The target is a DUF4376 domain-containing protein from Enterobacteriaceae.

Target sequence: IGLLLELDHRYEDERHGYIEFEGSHFQADESSRTILGQYIQADTAPEYWLDTLNTKHSPFTVDQCKALLGAIVARDQVLHSAMADNKRQIRELAEKRDYTGLKTLSESLGM

Starting minibinder: GPVLVVDVAELPNLDLAIALRRALDTGIPVTVLNPDHGGVQRRRLTRSDARALAARALKAAEKDPDFPARRRAAARR

A model of the two together, with the target as the first chain:
Amino acid sequence: IGLLLELDHRYEDERHGYIEFEGSHFQADESSRTILGQYIQADTAPEYWLDTLNTKHSPFTVDQCKALLGAIVARDQVLHSAMADNKRQIRELAEKRDYTGLKTLSESLGM
Amino acid sequence: GPVLVVDVAELPNLDLAIALRRALDTGIPVTVLNPDHGGVQRRRLTRSDARALAARALKAAEKDPDFPARRRAAARR
Repeated sequence: IGLLLELDHRYEDERHGYIEFEGSHFQADESSRTILGQYIQADTAPEYWLDTLNTKHSPFTVDQCKALLGAIVARDQVLHSAMADNKRQIRELAEKRDYTGLKTLSESLGM
Repeated sequence: GPVLVVDVAELPNLDLAIALRRALDTGIPVTVLNPDHGGVQRRRLTRSDARALAARALKAAEKDPDFPARRRAAARR
């Protein structure tokens, strides 16, 4: 149903949103995730890492790359679990044909 | 339709905060030019990210020793 697709889109939007880390705001888009992973895999620190205001954070260590990517992934897990719970409720209400319950849930989720 | 495109590397923080607030107030979508190691990427901001960026830009602008003068200049525009 359309509500399940909207939840997938919301999950993708939210997981790519900015993330707070060490008092600054950083990108969590696919490019940033990929580049962080590359530095971690190479065990190499970037010369600096940019926040959302384009401020250079230097030094920015491999351990910081790991911690930032870890925070991003931990948020992914929280968002995914919330989405899965919402999908389960939608499916249960739909199976019961509880259309009032579906409308109420949709409104509570801002959909 | 109209879209606000901002380059966070080029625009002073106070001007960025003002532009983002105006776009939020008028419902205009915001695209930010984001630096990376290979080039500038464009990112369409959600309303939540735009609010967060505006708040952080203002906070950063307030740390500028010239902030009172910059605020007065921005108010005249």

All structures and binding effects described here are predicted by computation; none has been measured.

## Mutant 1: P35A/R43Q

Binder P35 rests against target N54, while binder R43 lies against target Y18 and hydrogen-bonds to the backbone of target H16. The mutant ranks lower than the start, which remains the incumbent. It cannot be placed reliably on the target, so neither mutation can be singled out.

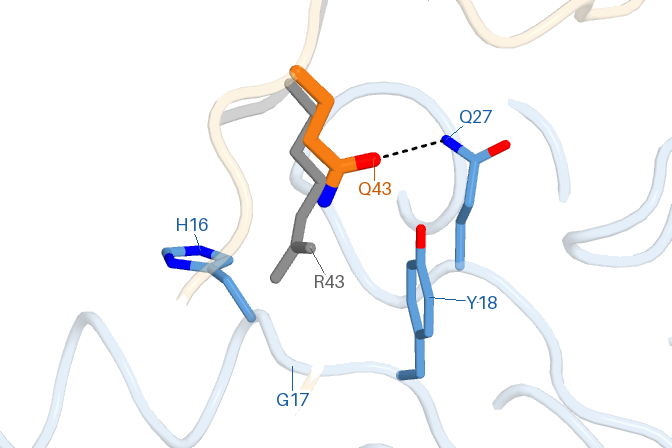
R43Q near target H16, G17, Y18 and Q27, with the old side chain gray, the new one orange and target residues blue. Only one of the repeated predictions is pictured each time, with dashes for its possible hydrogen bonds; the text follows the consensus of the predictions, so the two can differ.

## Mutant 2: D36Y/A52P

Binder D36, in a loop, grazes target S31, and binder A52, in helix 2, grazes target H25. The predicted effect is negative, and the binding mode is uncertain. Proline may disrupt the helix, or tyrosine may crowd the loop.

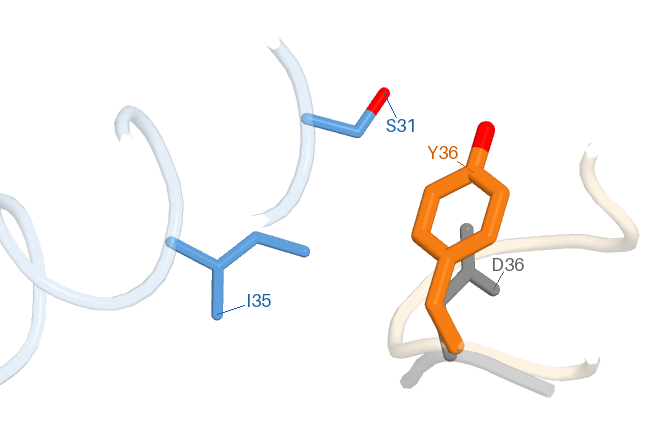
D36Y beside target S31 and I35.

## Mutant 3: V8Y/H37Y

Two binder loop residues change: V8 touches target N54, and H37 touches target I35 and W49. The pair is predicted to weaken binding. No dependable complex emerges, so a poor fit of the larger rings is only a guess.

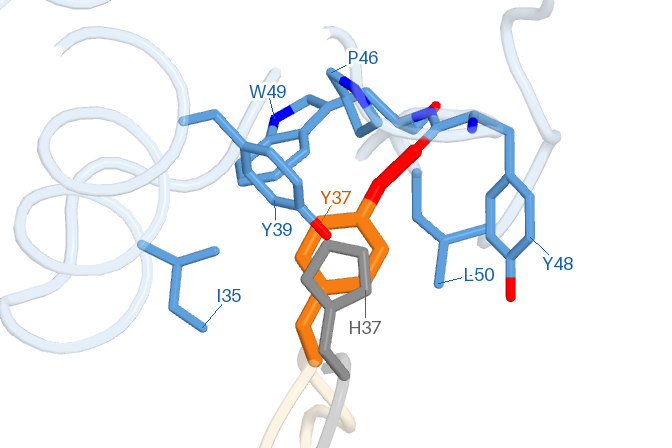
H37Y among target residues including I35, Y48, W49 and L50.

## Mutant 4: R56Y

On binder helix 2, R56 forms a salt bridge with target E20, hydrogen-bonds to the target G23 backbone and contacts target S24 and H25. This mutant ranks higher and becomes the incumbent.

Y56 hydrogen-bonds to target S24 and D51 and nestles against both, along with target H25 and L53. Binder V8 also gains contact with target L53. A rigid ring tipped with a hydroxyl apparently suits this partly polar, partly hydrophobic patch well enough to outweigh the lost salt bridge.

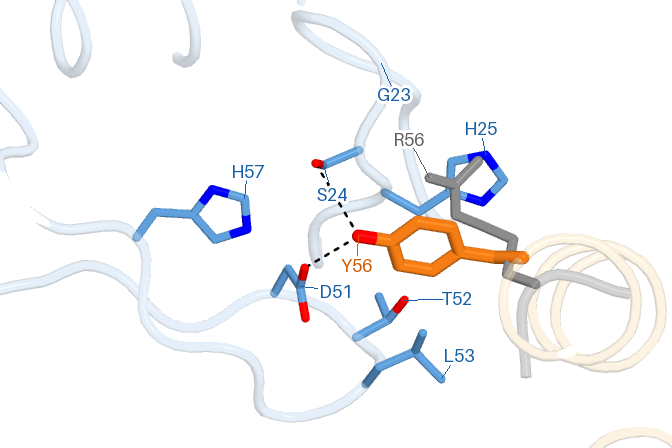
R56Y with target residues including S24, H25, D51 and L53.

## Mutant 5: V8M/Y56H

Binder V8 touches target L53, and binder Y56 links target S24 and D51. Replacing both is computed to be strongly unfavorable. M8 retains its contact, and H56 keeps tyrosine's neighbors but hydrogen-bonds to target T52 instead. Histidine may be too short to bridge S24 and D51, although methionine could share the blame.

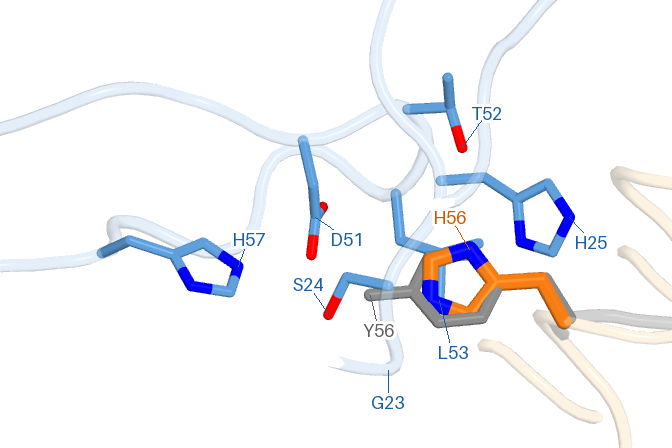
Y56H with target residues including S24, D51 and T52.

## Mutant 6: L16T/R43H

L16, in binder helix 1, brushes target L53; R43, in binder strand 3, hydrogen-bonds to the target H16 backbone. The mutant is expected to be a much weaker binder. Its placement is unreliable, leaving the cause open: histidine lacks arginine's reach, and leucine may help hold the binder's fold together.

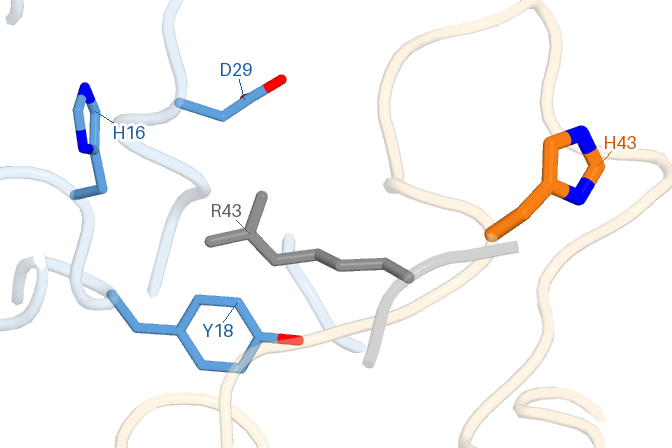
R43H, superimposed on the incumbent's pose, near target H16, Y18 and D29.

## Mutant 7: L16A/D49Q

Binder L16 has only slight contact with target L53, whereas binder D49 sits against target G17 and Y18 and hydrogen-bonds to the latter's backbone. The predicted effect is large and negative, with no trustworthy pose. Glutamine may be too long for that bond, and removing leucine may again unsettle the fold.

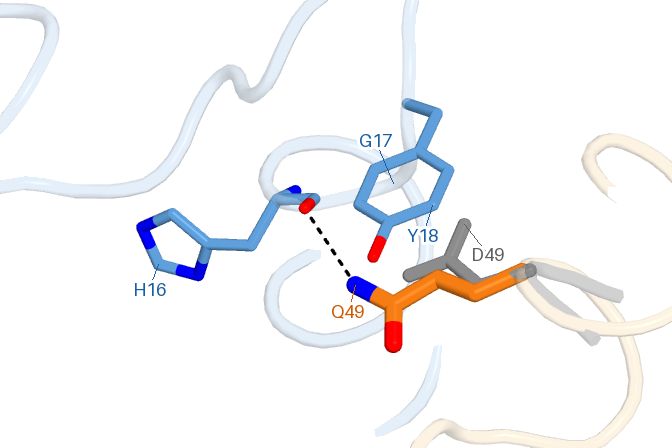
D49Q beside target H16, G17 and Y18.

## Mutant 8: N34Q/D36G

In the incumbent, N34 on strand 2 just reaches target Q27, and loop residue D36 just reaches target L50. The double mutation is predicted to strengthen binding greatly and is carried forward with R56Y.

Q34 contacts target Y18 and Q27, hydrogen-bonding to Y18 and the target T52 backbone. G36 makes little contact itself, but the binder P35 backbone now bonds to target Q27, and binder H37 meets target Y48. Glutamine's extra methylene probably supplies reach, while glycine may let the loop settle; their contributions cannot be separated.

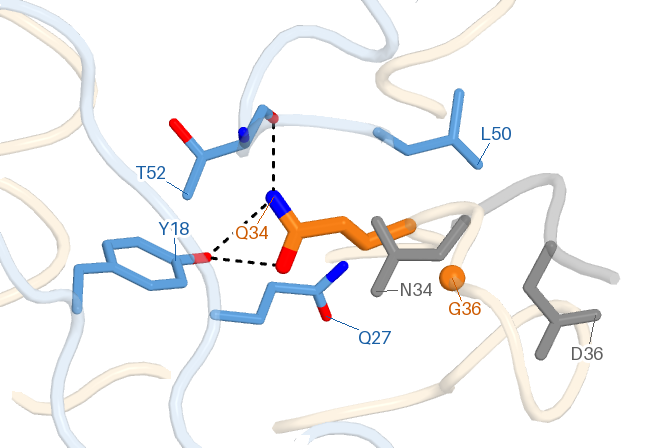
N34Q/D36G with target Y18, Q27, L50 and T52.

## Mutant 9: L53D/Y56N

Binder L53 lies against target Y18, T52 and L53, a helical turn from where binder Y56 bonds to target S24 and D51. The mutant ranks far lower and has no well-defined binding mode. Putting a charge against largely nonpolar groups while removing the adjacent ring is probably costly.

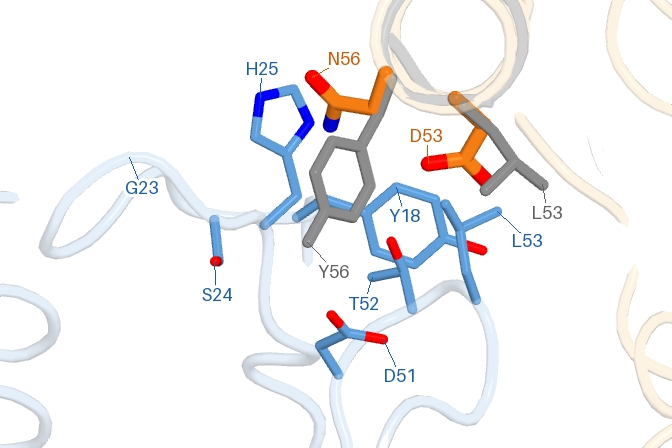
L53D/Y56N, superimposed on the incumbent's pose, with target residues including Y18, S24, D51 and L53.

## Mutant 10: R43Q/A52T

Binder R43 now only skims target D13, H16, G17 and Y18, and binder A52 skims target H25. The change is computed to be unfavorable. Q43 stays marginal, the new threonine contacts target Y18 and H25, and binder Q34 gains a bond to target Q27. However, binder P35 loses its bond to Q27 and binder L45 leaves Y18, losses that may outweigh the gains.

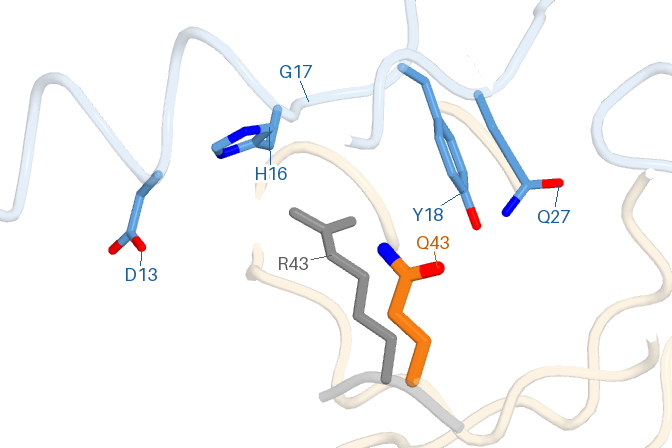
R43Q near target D13, H16, G17, Y18 and Q27.

## Mutant 11: A60Q

A60, on binder helix 2, scarcely reaches target L53. The mutant ranks about level with the incumbent and is not kept. Binder Q60 and A57 both settle against target L53, but this extra contact seems to add little.

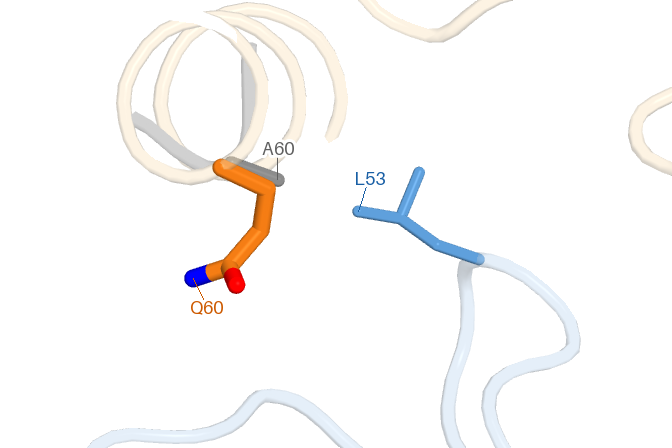
A60Q beside target L53.

## Mutant 12: A9I/L16E

Binder A9 and L16 make glancing contact with target N54 and L53, respectively. The mutations are predicted to weaken binding sharply. Neither new residue holds a contact. Although binder L11 gains target L53, binder P35, H37 and T46 lose interactions with target Q27, Y48 and D13, respectively. Such scattered losses suggest a shifted fold or pose, perhaps from a charge replacing leucine.

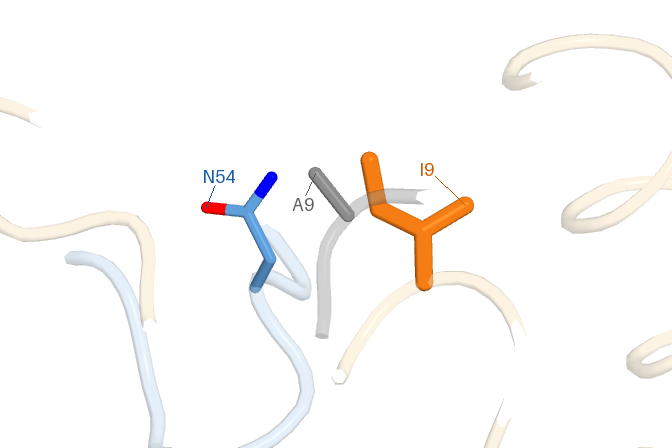
A9I beside target N54.

## Mutant 13: L53Y/Y56M

Binder L53 contacts target Y18, T52 and L53, while binder Y56 bridges target S24 and D51. The predicted effect is strongly negative. Y53 adds target H25 and a bond to the target T52 backbone, but M56 cannot reproduce tyrosine's hydrogen bonds, and binder V8, Q34 and P35 each lose an interaction. A ring one turn away seems no substitute for Y56 and may displace its neighbors.

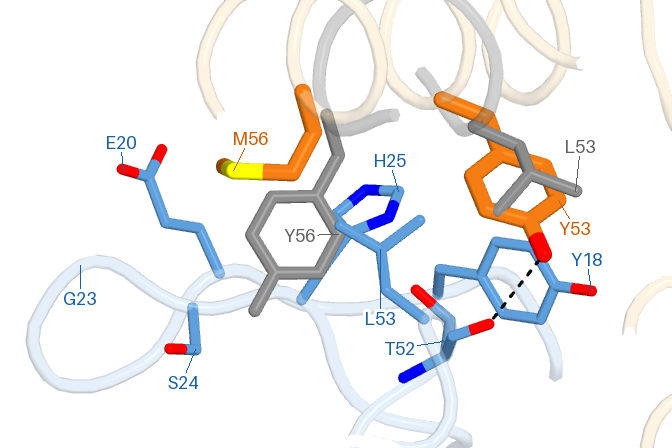
L53Y/Y56M with target residues including Y18, S24, H25 and T52.

## Mutant 14: P35D/A60Q

P35, on binder strand 2, touches target N54 and bonds through its backbone to target Q27; binder A60 grazes target L53. This mutant is expected to be a stronger binder, and both mutations enter the incumbent.

D35 keeps proline's contacts and adds side-chain and backbone hydrogen bonds to target N54. Binder Q60 and A57 meet target L53, binder V8 meets target N54, and binder H37 bonds to target S32. Meanwhile H37 leaves target Y48, and binder L53 leaves target Y18. Because A60Q alone is neutral, P35D probably drives the gain, at least alongside Q60. Unlike proline, aspartate offers both a backbone NH and a side-chain acceptor.

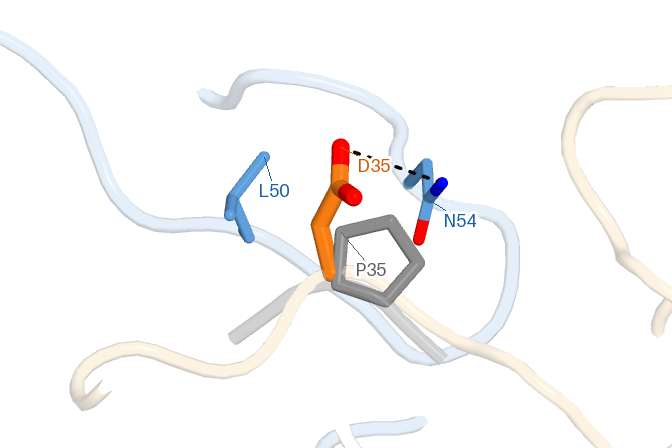
P35D with target L50 and N54.

## Mutant 15: A9S/Y56R

Binder A9 lightly touches target N54, and binder Y56 still engages target S24, H25, D51 and L53. The mutant ranks far below the incumbent. S9 gains a bond to target N54, but R56 trades the S24 and D51 bonds for one to the target G23 backbone, which binder K59 releases. Binder H37 and A57 also lose interactions. Given mutant 4, losing tyrosine is the likelier cause.

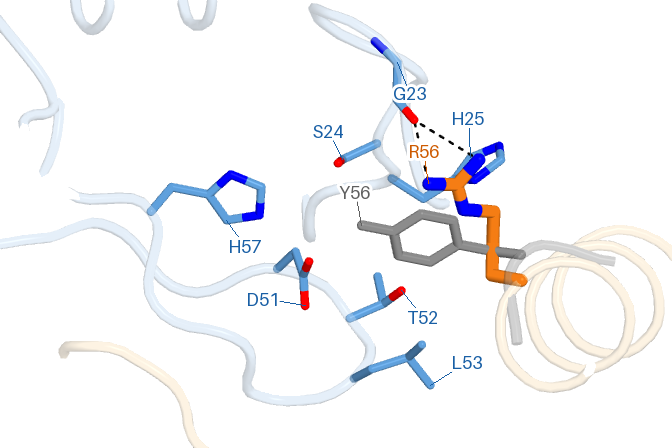
Y56R with target residues including G23, S24, H25 and D51.

## Mutant 16: G38A

The backbone of binder loop residue G38 hydrogen-bonds to target S31. The predicted effect is roughly neutral, and the incumbent stays. A38 only brushes target S31 and I35, but binder Q41 picks up a bond to S31, which may compensate.

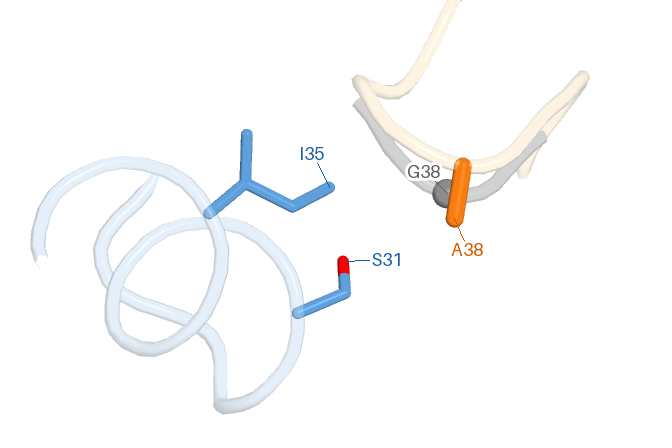
G38A beside target S31 and I35.

## Mutant 17: H37D/Y56R

Binder H37 lies against target W49 and L50, bonding to the L50 backbone and target S32; binder Y56 bonds to target S24 and D51. The pair is computed to be highly unfavorable. D37 touches target I35 and W49 without histidine's hydrogen bonds. R56 again takes the target G23 backbone from binder K59, and binder A57 loses target L53. Both mutations remove a hydrogen-bonding ring, so both may contribute.

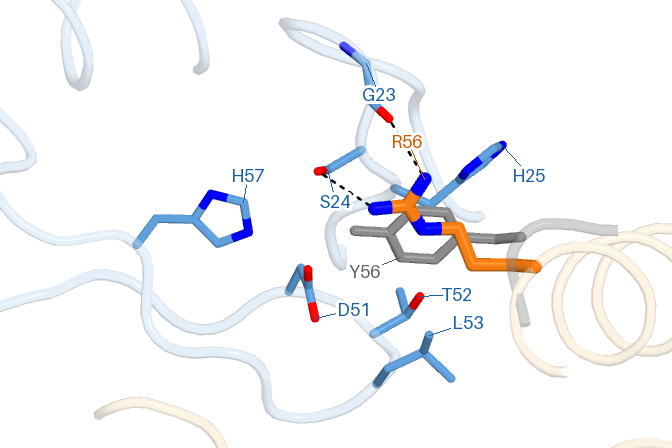
Y56R with target residues including G23, S24, D51 and L53.

## The final design

The best design is mutant 14, which carries N34Q/P35D/D36G/R56Y/A60Q. It ranks far higher than the start, and its interface is predicted with confidence.

Final sequence: GPVLVVDVAELPNLDLAIALRRALDTGIPVTVLQDGHGGVQRRRLTRSDARALAAYALKQAEKDPDFPARRRAAARR

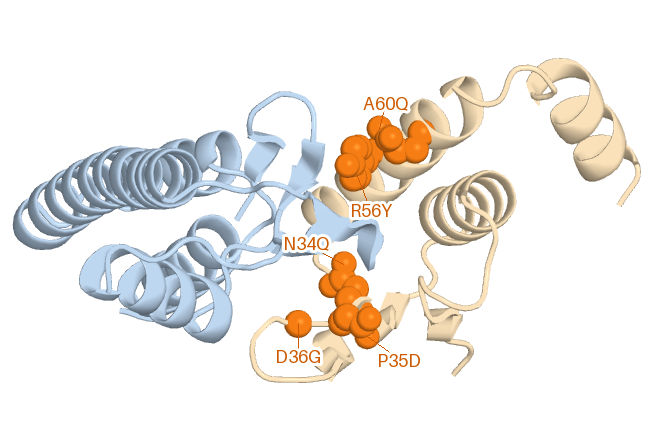
The final complex, with the target pale blue, the binder pale orange and side chains that differ from the start as orange spheres.

The predictions favor two main gripping regions. On binder helix 2, position 56 wants tyrosine, whose ring covers target H25 and L53 while its hydroxyl can reach target S24 and D51. Nearby, the best design retains a nonpolar leucine at 53 against target T52 and L53, and a short aspartate at 49 against the target Y18 backbone.

On binder strand 2 and its loop, the favored residues are glutamine at 34 to reach target Y18 and T52, aspartate at 35 for target N54, flexible glycine at 36, and histidine at 37 for target S32, W49 and L50. Binder positions 38 and 60 tolerate the substitutions tried.

The predictions argue against replacing binder Y56, putting charge or bulk at binder position 53, introducing proline into helix 2, or changing binder L16, H37, R43 or D49, though most of these warnings rest on paired mutations. Added contacts alone do not raise the ranking; the favored designs combine close packing with well-placed hydrogen bonds.